# Reshaping a minibinder for a Panagrolaimus SleB domain protein

The target was a cell wall hydrolase SleB domain-containing protein from the nematode Panagrolaimus, possibly just one domain of it. Its site combined an acidic N-terminal loop with neighbouring helices bearing polar and aromatic side chains.

Target sequence: MPIYDVDDHDLDILRKTVFMEARGESADGQAAVVYVIVTRARLNKSYWGGSKIADVCLKPGQFECWNSSTNIDTQSQEYKNVENIVNDVIFYNEAFKEHDDGSDHYNNPDKEGYREWTNNCDKTKKIGGYQFYKTKPGF

Starting 80-residue minibinder: DDEELRAILALLEVLAEADDISPDSLRRVMRKLVRYYKRLRSEGGGSDRDRARRIFRKAMRYYERLYLKVRRRRRRRRRR

Predicted complex (target, then binder):
């Protein structure tokens, strides 16, 4: 305890990533996105940026929100809500533990539709506009 | 209900002032926060639930600061 070894930089980048990816989603949706990121860090794949949470978030091509200059109002209530959800997952894992289900991908199928990579995954759950996926064994 | 949170915050404050903060002390604080949060989710509603949620968030911010302080100190000791 705690389950995750994080530093200040990891927390800063994680909060901003979840904010930009899921600011309009529910607490459950935001928590599920956090669990996708920490699952990738745990699986430690080079194509996802390795085992450090900040590196997972910043891996080129994985989270498009980092490709653009975006002003983040860290004093906004939306950001503070995301901050709370990230802290709940990282430090108090029990609050949203149902979302620690091995999901390593998500998308918005209403906006993005079918993608080739979804053929390599099993659907795990849908929360709001987001569909979550777990990579099939052997892929 | 406020009394348990005040006890948790007092413990966090004592740990913040201690010269030698142990990982075991952090685990004990986290167990108290978990018990409090579980009770919060099973009880109350409306304004009582909202107040308790705000109090929990204050305690979690203290815990984060303490965790990072202990983590930084432990990493420096390992890098000799």

Every structure and effect here was computed, and none was confirmed by experiment.

The binder's second helix lay against target Phe91 and Tyr92, while its third ran from target Asn84 and Asp88, past Phe91, Leu11 and Arg15, to the loop spanning Tyr4 to Asp7. Each step was compared with the working design, the best so far.

## Step 1: Met60Tyr/Tyr63Trp

Met60Tyr/Tyr63Trp lowered computed binding. Both original residues, on helix 3, had packed against target Phe91, and the variant had no reliable placement. Larger rings may have crowded that spot.

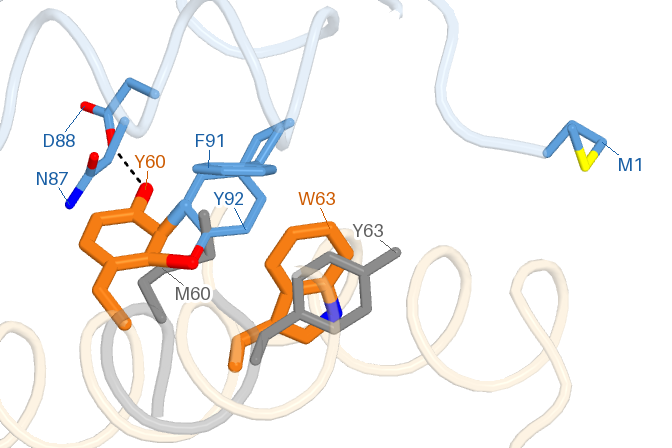
Met60Tyr/Tyr63Trp near target Phe91 and Tyr92, with old side chains gray, new ones orange and target residues blue. Here and below, any dashes link polar atoms that lie close in one sampled model; a bond that most other predictions lack is treated as absent in the text.

## Step 2: Val34Ala/Tyr67Leu

The calculation disfavored Val34Ala/Tyr67Leu. Binder Val34, on helix 2, had rested on target Tyr92 and hydrogen-bonded to it through the backbone. Binder Tyr67, on helix 3, had touched target Pro2, Val6 and Phe91 and bonded to the backbone of Tyr4 and Val6. With both shrunk, the binder's position became uncertain.

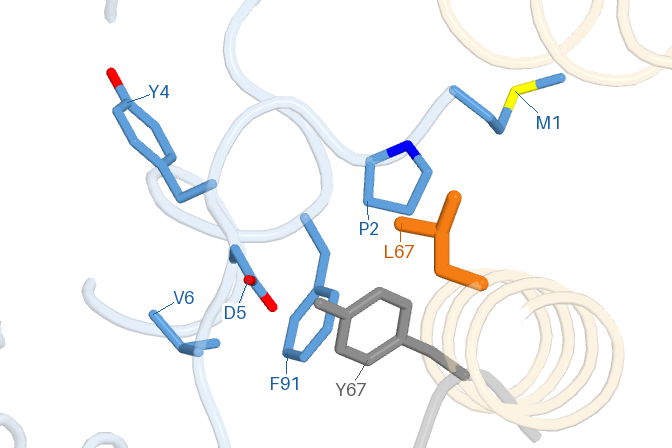
Tyr67Leu beside target Tyr4, Val6 and Phe91.

## Step 3: Tyr67Ile

Tyr67Ile alone was predicted to bind worse, and no dependable complex emerged. Isoleucine is hydrophobic but lacks tyrosine's reach and hydroxyl, so it probably could not link target Phe91 to the loop backbone.

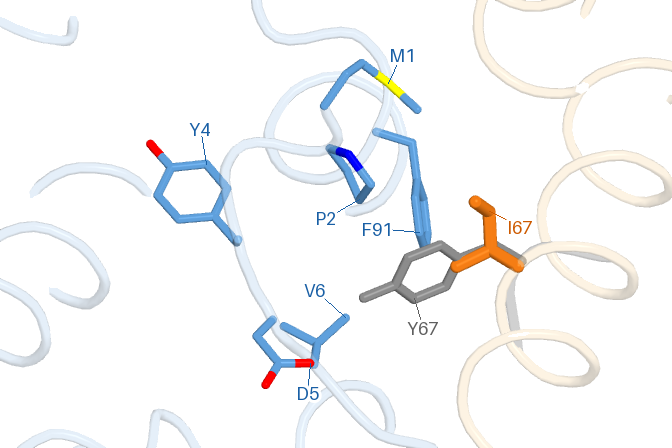
Tyr67Ile laid onto the earlier pose, near target Val6 and Phe91.

## Step 4: Arg41Ile/Arg71Tyr

With Arg41Ile/Arg71Tyr, the modelled interface deteriorated. Binder Arg41, on helix 2, had only grazed target Ala95. Arg71, on helix 3, had formed a salt bridge with target Asp5, bonded to the Val6 backbone and leaned on Val6 and Asp7. Its richer contacts made it the likelier cause, but the variant gave no clear pose to inspect.

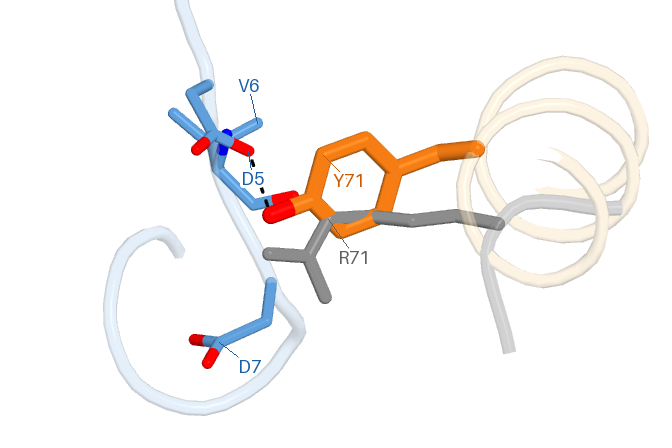
Arg71Tyr beside target Asp5, Val6 and Asp7.

## Step 5: Arg71Leu/Arg72Glu

Arg71Leu/Arg72Glu was expected to hurt binding. The binder's arginines had paired with target Asp5 and Asp8, and their replacements left the docking unresolved. Leucine's side chain cannot hydrogen-bond, and glutamate plausibly repelled this acidic patch.

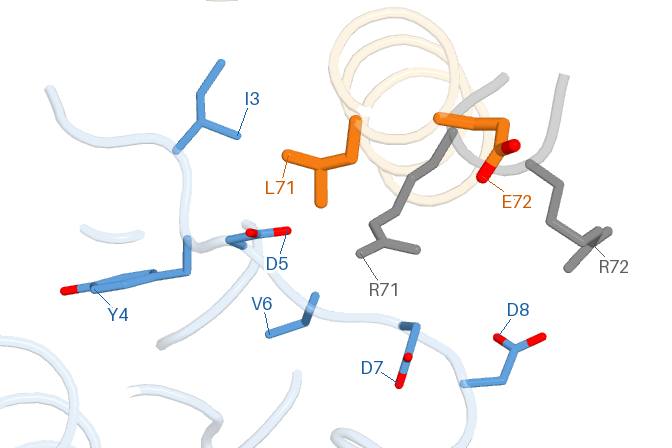
Arg71Leu/Arg72Glu facing target Asp5 through Asp8.

## Step 6: Tyr37Phe/Arg57Tyr

Computed binding went up with Tyr37Phe/Arg57Tyr. On helix 2, Phe37 kept the contact with target Tyr92 but lost Ala95. On helix 3, Tyr57 still packed on target Asn84, giving up arginine's salt bridge to Asp88. These contacts did not explain the gain, and neither change could be credited alone. Both entered the working design.

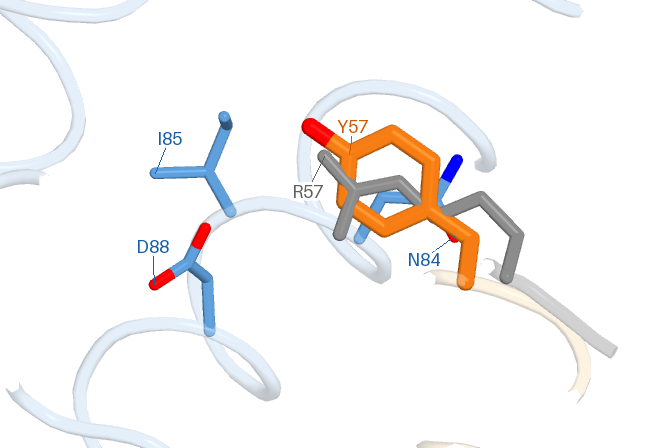
Arg57Tyr beside target Asn84, Ile85 and Asp88.

## Step 7: Tyr67Leu/Arg71Gln

Tyr67Leu/Arg71Gln was predicted to bind far worse. Binder Tyr67, which now also touched target Met1, and Arg71 had both bonded to the backbone of target Val6. Replacing them together may have loosened the loop's hold, and the model found no convincing arrangement.

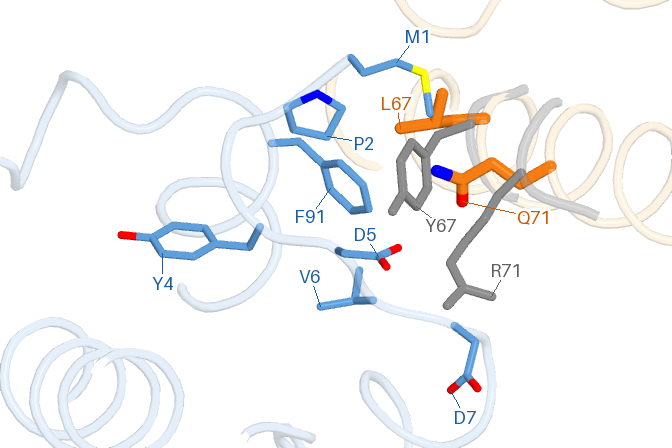
Tyr67Leu/Arg71Gln laid onto the earlier pose, near target Asp5, Val6 and Phe91.

## Step 8: Arg41Leu/Tyr67Ser

The calculation strongly disfavored Arg41Leu/Tyr67Ser. Binder Arg41 had by now settled against target Ala95, and the variant could not be placed reliably. Serine retains a hydroxyl, but probably held it too close to the helix to stand in for Tyr67.

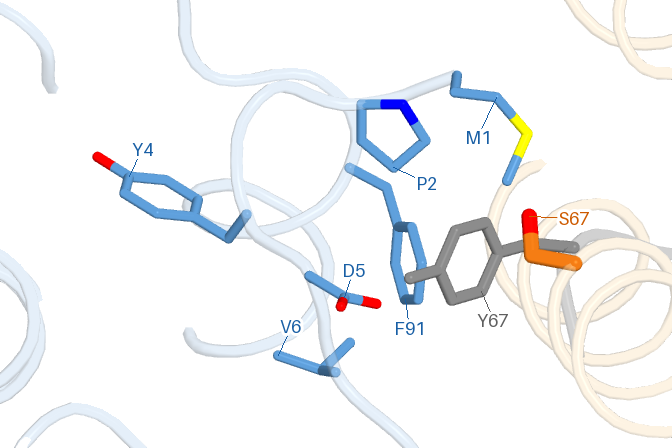
Tyr67Ser laid onto the earlier pose, near target Val6 and Phe91.

## Step 9: Tyr57Met/Glu64Leu

Tyr57Met/Glu64Leu sent computed binding sharply down. Binder Tyr57 had covered target Asn84. Glu64, midway along helix 3, had packed on target Leu11 and Phe91, paired with Arg15 and hydrogen-bonded to Asn87. The new pose was uncertain, but leucine could supply neither polar interaction.

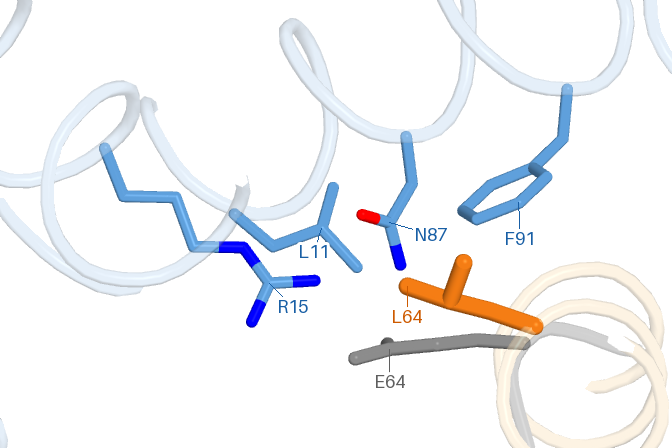
Glu64Leu laid onto the earlier pose, among target Leu11, Arg15, Asn87 and Phe91.

## Step 10: Leu68Ile

The modelled interface deteriorated greatly with Leu68Ile. The helix 3 leucine had nestled against target Asp7, Asp8 and Leu11, whereas its isomer yielded no trustworthy complex. Isoleucine branches closer to the backbone and is less at home in helices, suggesting that shape mattered beyond hydrophobicity.

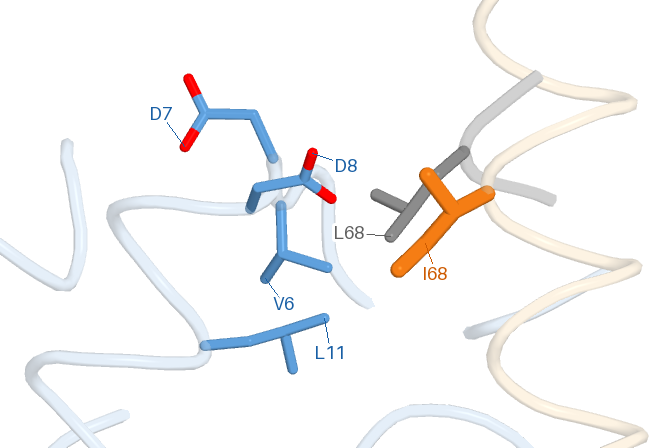
Leu68Ile beside target Asp7, Asp8 and Leu11.

## Step 11: Tyr63Phe/Tyr67Ala

Tyr63Phe/Tyr67Ala was expected to hurt badly. Both binder tyrosines had touched target Phe91, and the variant's docking was unclear. Phenylalanine preserved a ring while alanine removed one, making position 67 the likelier source.

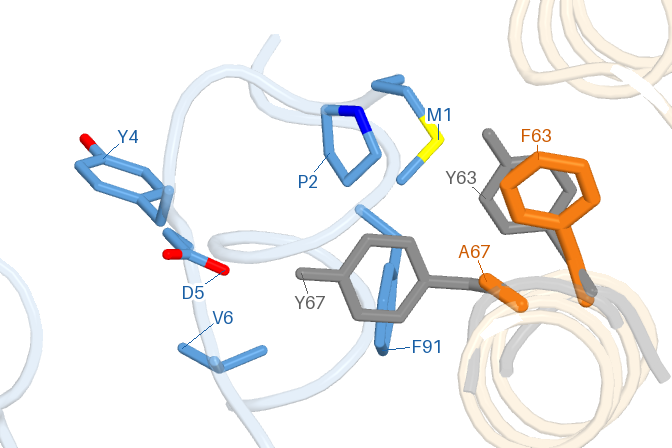
Tyr63Phe/Tyr67Ala laid onto the earlier pose, near target Val6 and Phe91.

## Step 12: Tyr67Phe/Arg71Ser

Predicted binding fell steeply for Tyr67Phe/Arg71Ser. The original pair had bonded to the target's Val6 backbone, and no firm pose survived their replacement. Keeping the ring at binder position 67 was not enough here, though the hydroxyl's loss could not be separated from the arginine's.

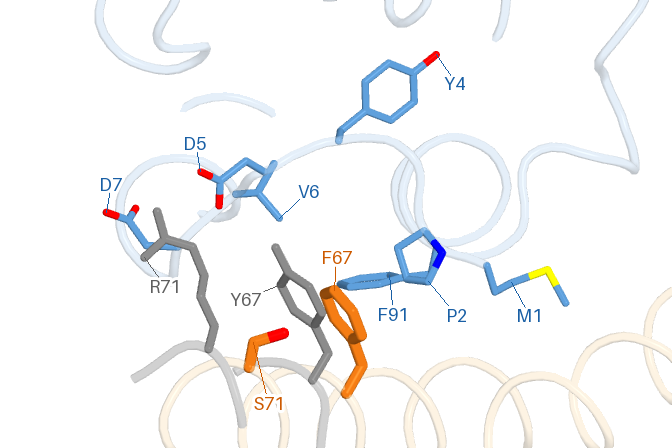
Tyr67Phe/Arg71Ser beside target Asp5, Val6, Asp7 and Phe91.

## Step 13: Tyr57Lys/Glu64Ala

Tyr57Lys/Glu64Ala was predicted to bind worse. Lys57 still packed on target Asn84, but Ala64 kept only Phe91, losing Leu11, the Arg15 salt bridge and the Asn87 hydrogen bond. Elsewhere, binder Met60 gained target Tyr92 and binder Tyr67 left target Met1. Glutamate's lost interactions were the most plausible cause.

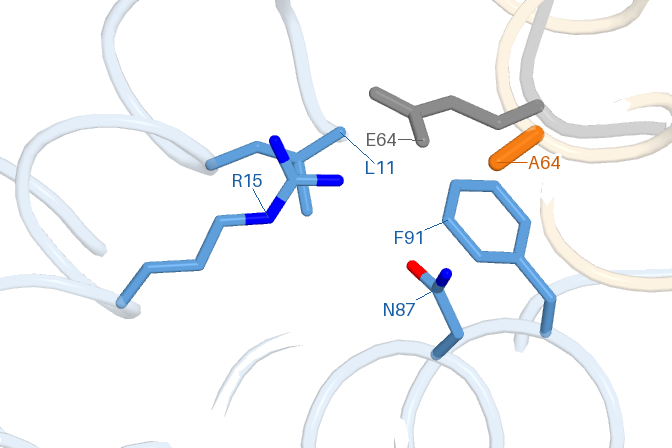
Glu64Ala among target Leu11, Arg15, Asn87 and Phe91.

## Step 14: Met60Leu/Leu66Val

The modelled interface improved with Met60Leu/Leu66Val. Binder Met60 had been only brushing target Asn87, Phe91 and Tyr92, while Leu60 packed on Asn87 and Tyr92. Position 66, also on helix 3, made no lasting target contact before or after. The less flexible leucine may have seated better, though it was not tested alone. Both changes were carried forward.

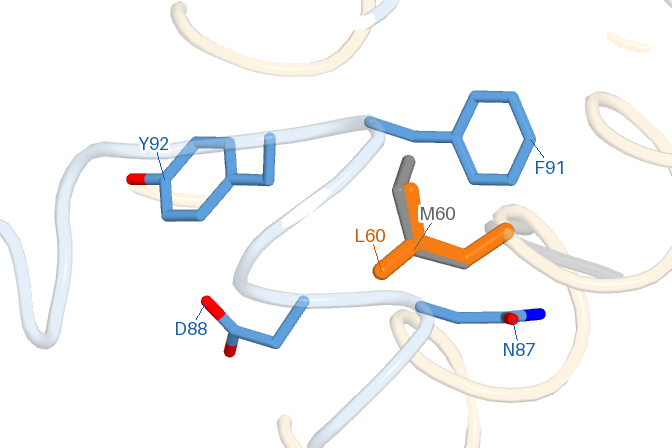
Met60Leu among target Asn87, Asp88, Phe91 and Tyr92.

## Step 15: Tyr67Val/Leu68Tyr

Tyr67Val/Leu68Tyr was heavily disfavored by the calculation. Binder Tyr67 had added a hydrogen bond to target Asp5, and Leu68 still lay against target Asp7, Asp8 and Leu11. The variant had no well-defined placement, perhaps because valine left a gap while tyrosine overfilled the neighbouring space.

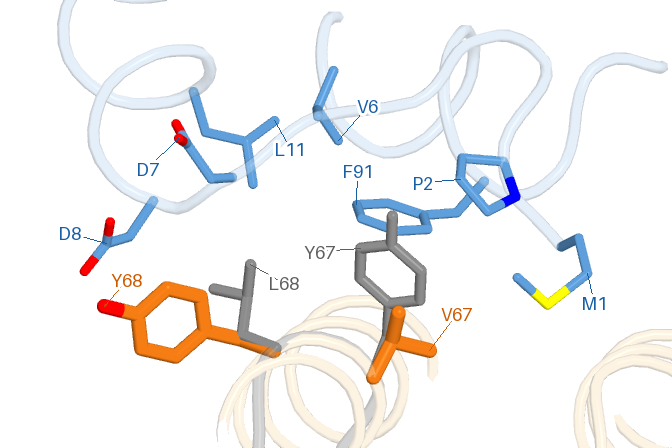
Tyr67Val/Leu68Tyr laid onto the earlier pose, near target Val6, Asp8, Leu11 and Phe91.

## Step 16: Phe56His

Phe56His raised computed binding substantially. On helix 3, histidine kept phenylalanine's packing on target Tyr92 and added a hydrogen bond to Asp88. A ring with polar nitrogens apparently suited this meeting of aromatic and acidic surface.

Other contacts shifted too. Binder Val34 and Lys38 gained packing on target Glu94, and Phe37 on Tyr92, while binder Arg27 and Tyr57 came away from target Met1 and Asp88, respectively. His56 joined the working design.

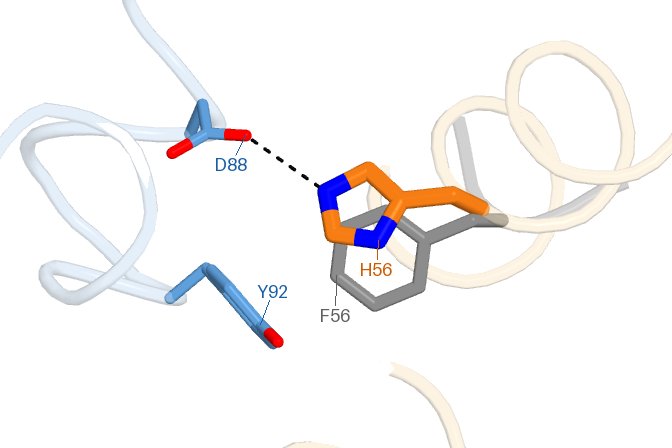
Phe56His beside target Asp88 and Tyr92.

## Step 17: Lys38Trp/Arg61Tyr

Lys38Trp/Arg61Tyr was predicted to bind much worse. Binder Lys38, on helix 2, had packed and formed a salt bridge with target Glu94, and Arg61, on helix 3, had hydrogen-bonded to target Asn84. Bulky neutral rings probably suited these polar partners poorly, and the complex could not be modelled with confidence.

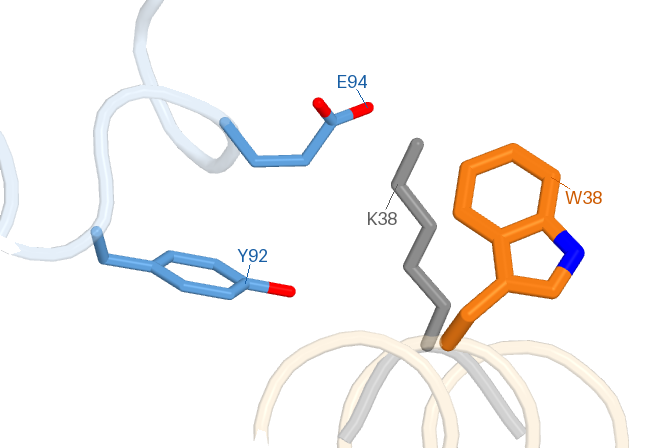
Lys38Trp beside target Tyr92 and Glu94.

## Step 18: Tyr57His/Arg71Asn

Computed binding barely moved with Tyr57His/Arg71Asn. His57 kept the packing on target Asn84 and added a hydrogen bond to Asp88. Asn71 retained the bond to the target's Val6 backbone but lost the Asp5 salt bridge and the loop packing. Possibly in compensation, binder Arg75 paired with target Asp7, and binder Arg27 packed and hydrogen-bonded with target Met1. The working design stayed as it was.

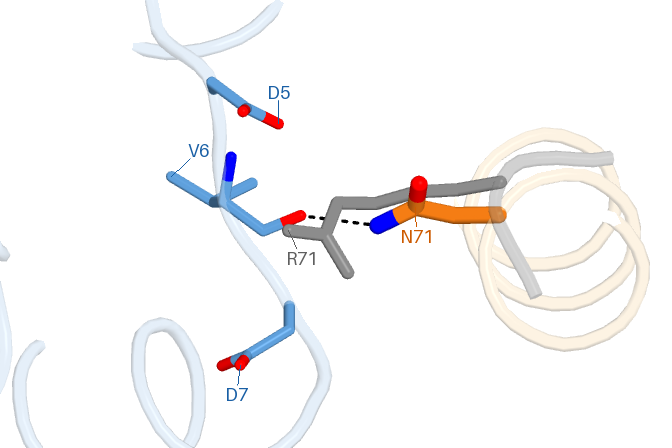
Arg71Asn beside target Asp5, Val6 and Asp7.

## Step 19: Tyr57His

Tyr57His alone left predicted binding essentially level and was not kept. Histidine again added a bond to target Asp88 while packing on Asn84, perhaps to little effect because binder His56 already engaged that aspartate. This also suggested that Arg71Asn had cost little in the previous step.

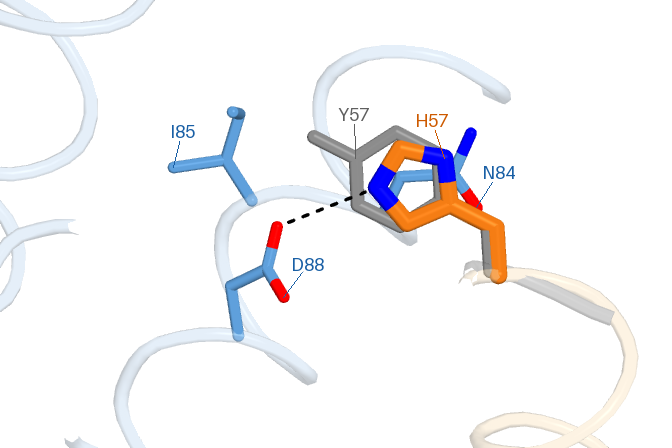
Tyr57His beside target Asn84, Ile85 and Asp88.

## The resulting design

The best design carried Tyr37Phe/Phe56His/Arg57Tyr/Met60Leu/Leu66Val. It was predicted to bind far better than the start, with a confidently modelled interface.

Final sequence: DDEELRAILALLEVLAEADDISPDSLRRVMRKLVRYFKRLRSEGGGSDRDRARRIHYKALRYYERVYLKVRRRRRRRRRR

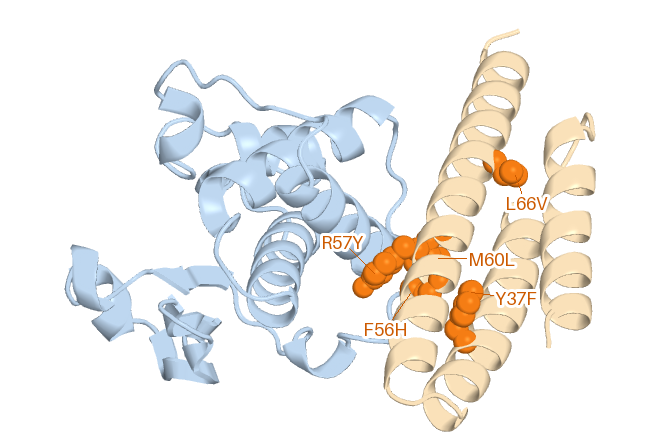
The whole final complex, with the target pale blue, the binder pale orange and side chains differing from the start as orange spheres.

## What this target wants

The predictions favored a binder that covered target Phe91 and Tyr92 while pairing with the polar groups around them. Binder Met30, Val34, Phe37, Leu60 and Tyr63 supplied hydrophobic packing. The clearest gain came from histidine at 56, which could both lie on target Tyr92 and bond to Asp88. At 57, tyrosine and histidine served about equally.

Further along helix 3, the calculations favored tyrosine at 67, linking target Phe91 to the loop, and leucine at 68, against target Leu11. Every variant replacing either fared worse, and isoleucine did so on its own at each. Paired changes gave less direct support for glutamate at 64, facing target Arg15 and Asn87, and for basic residues at 38, 61 and 72, facing target Glu94, Asn84 and Asp8. At 71, arginine or asparagine could bond to the target's Val6 backbone, and the salt bridge appeared dispensable.

The predictions argued against shrinking Tyr67, reshaping Leu68 or stripping the carboxylate from Glu64. More tentatively, they discouraged bulkier rings at 60 and 63, aromatics at 38 and 61, and negative charge opposite the target's aspartates.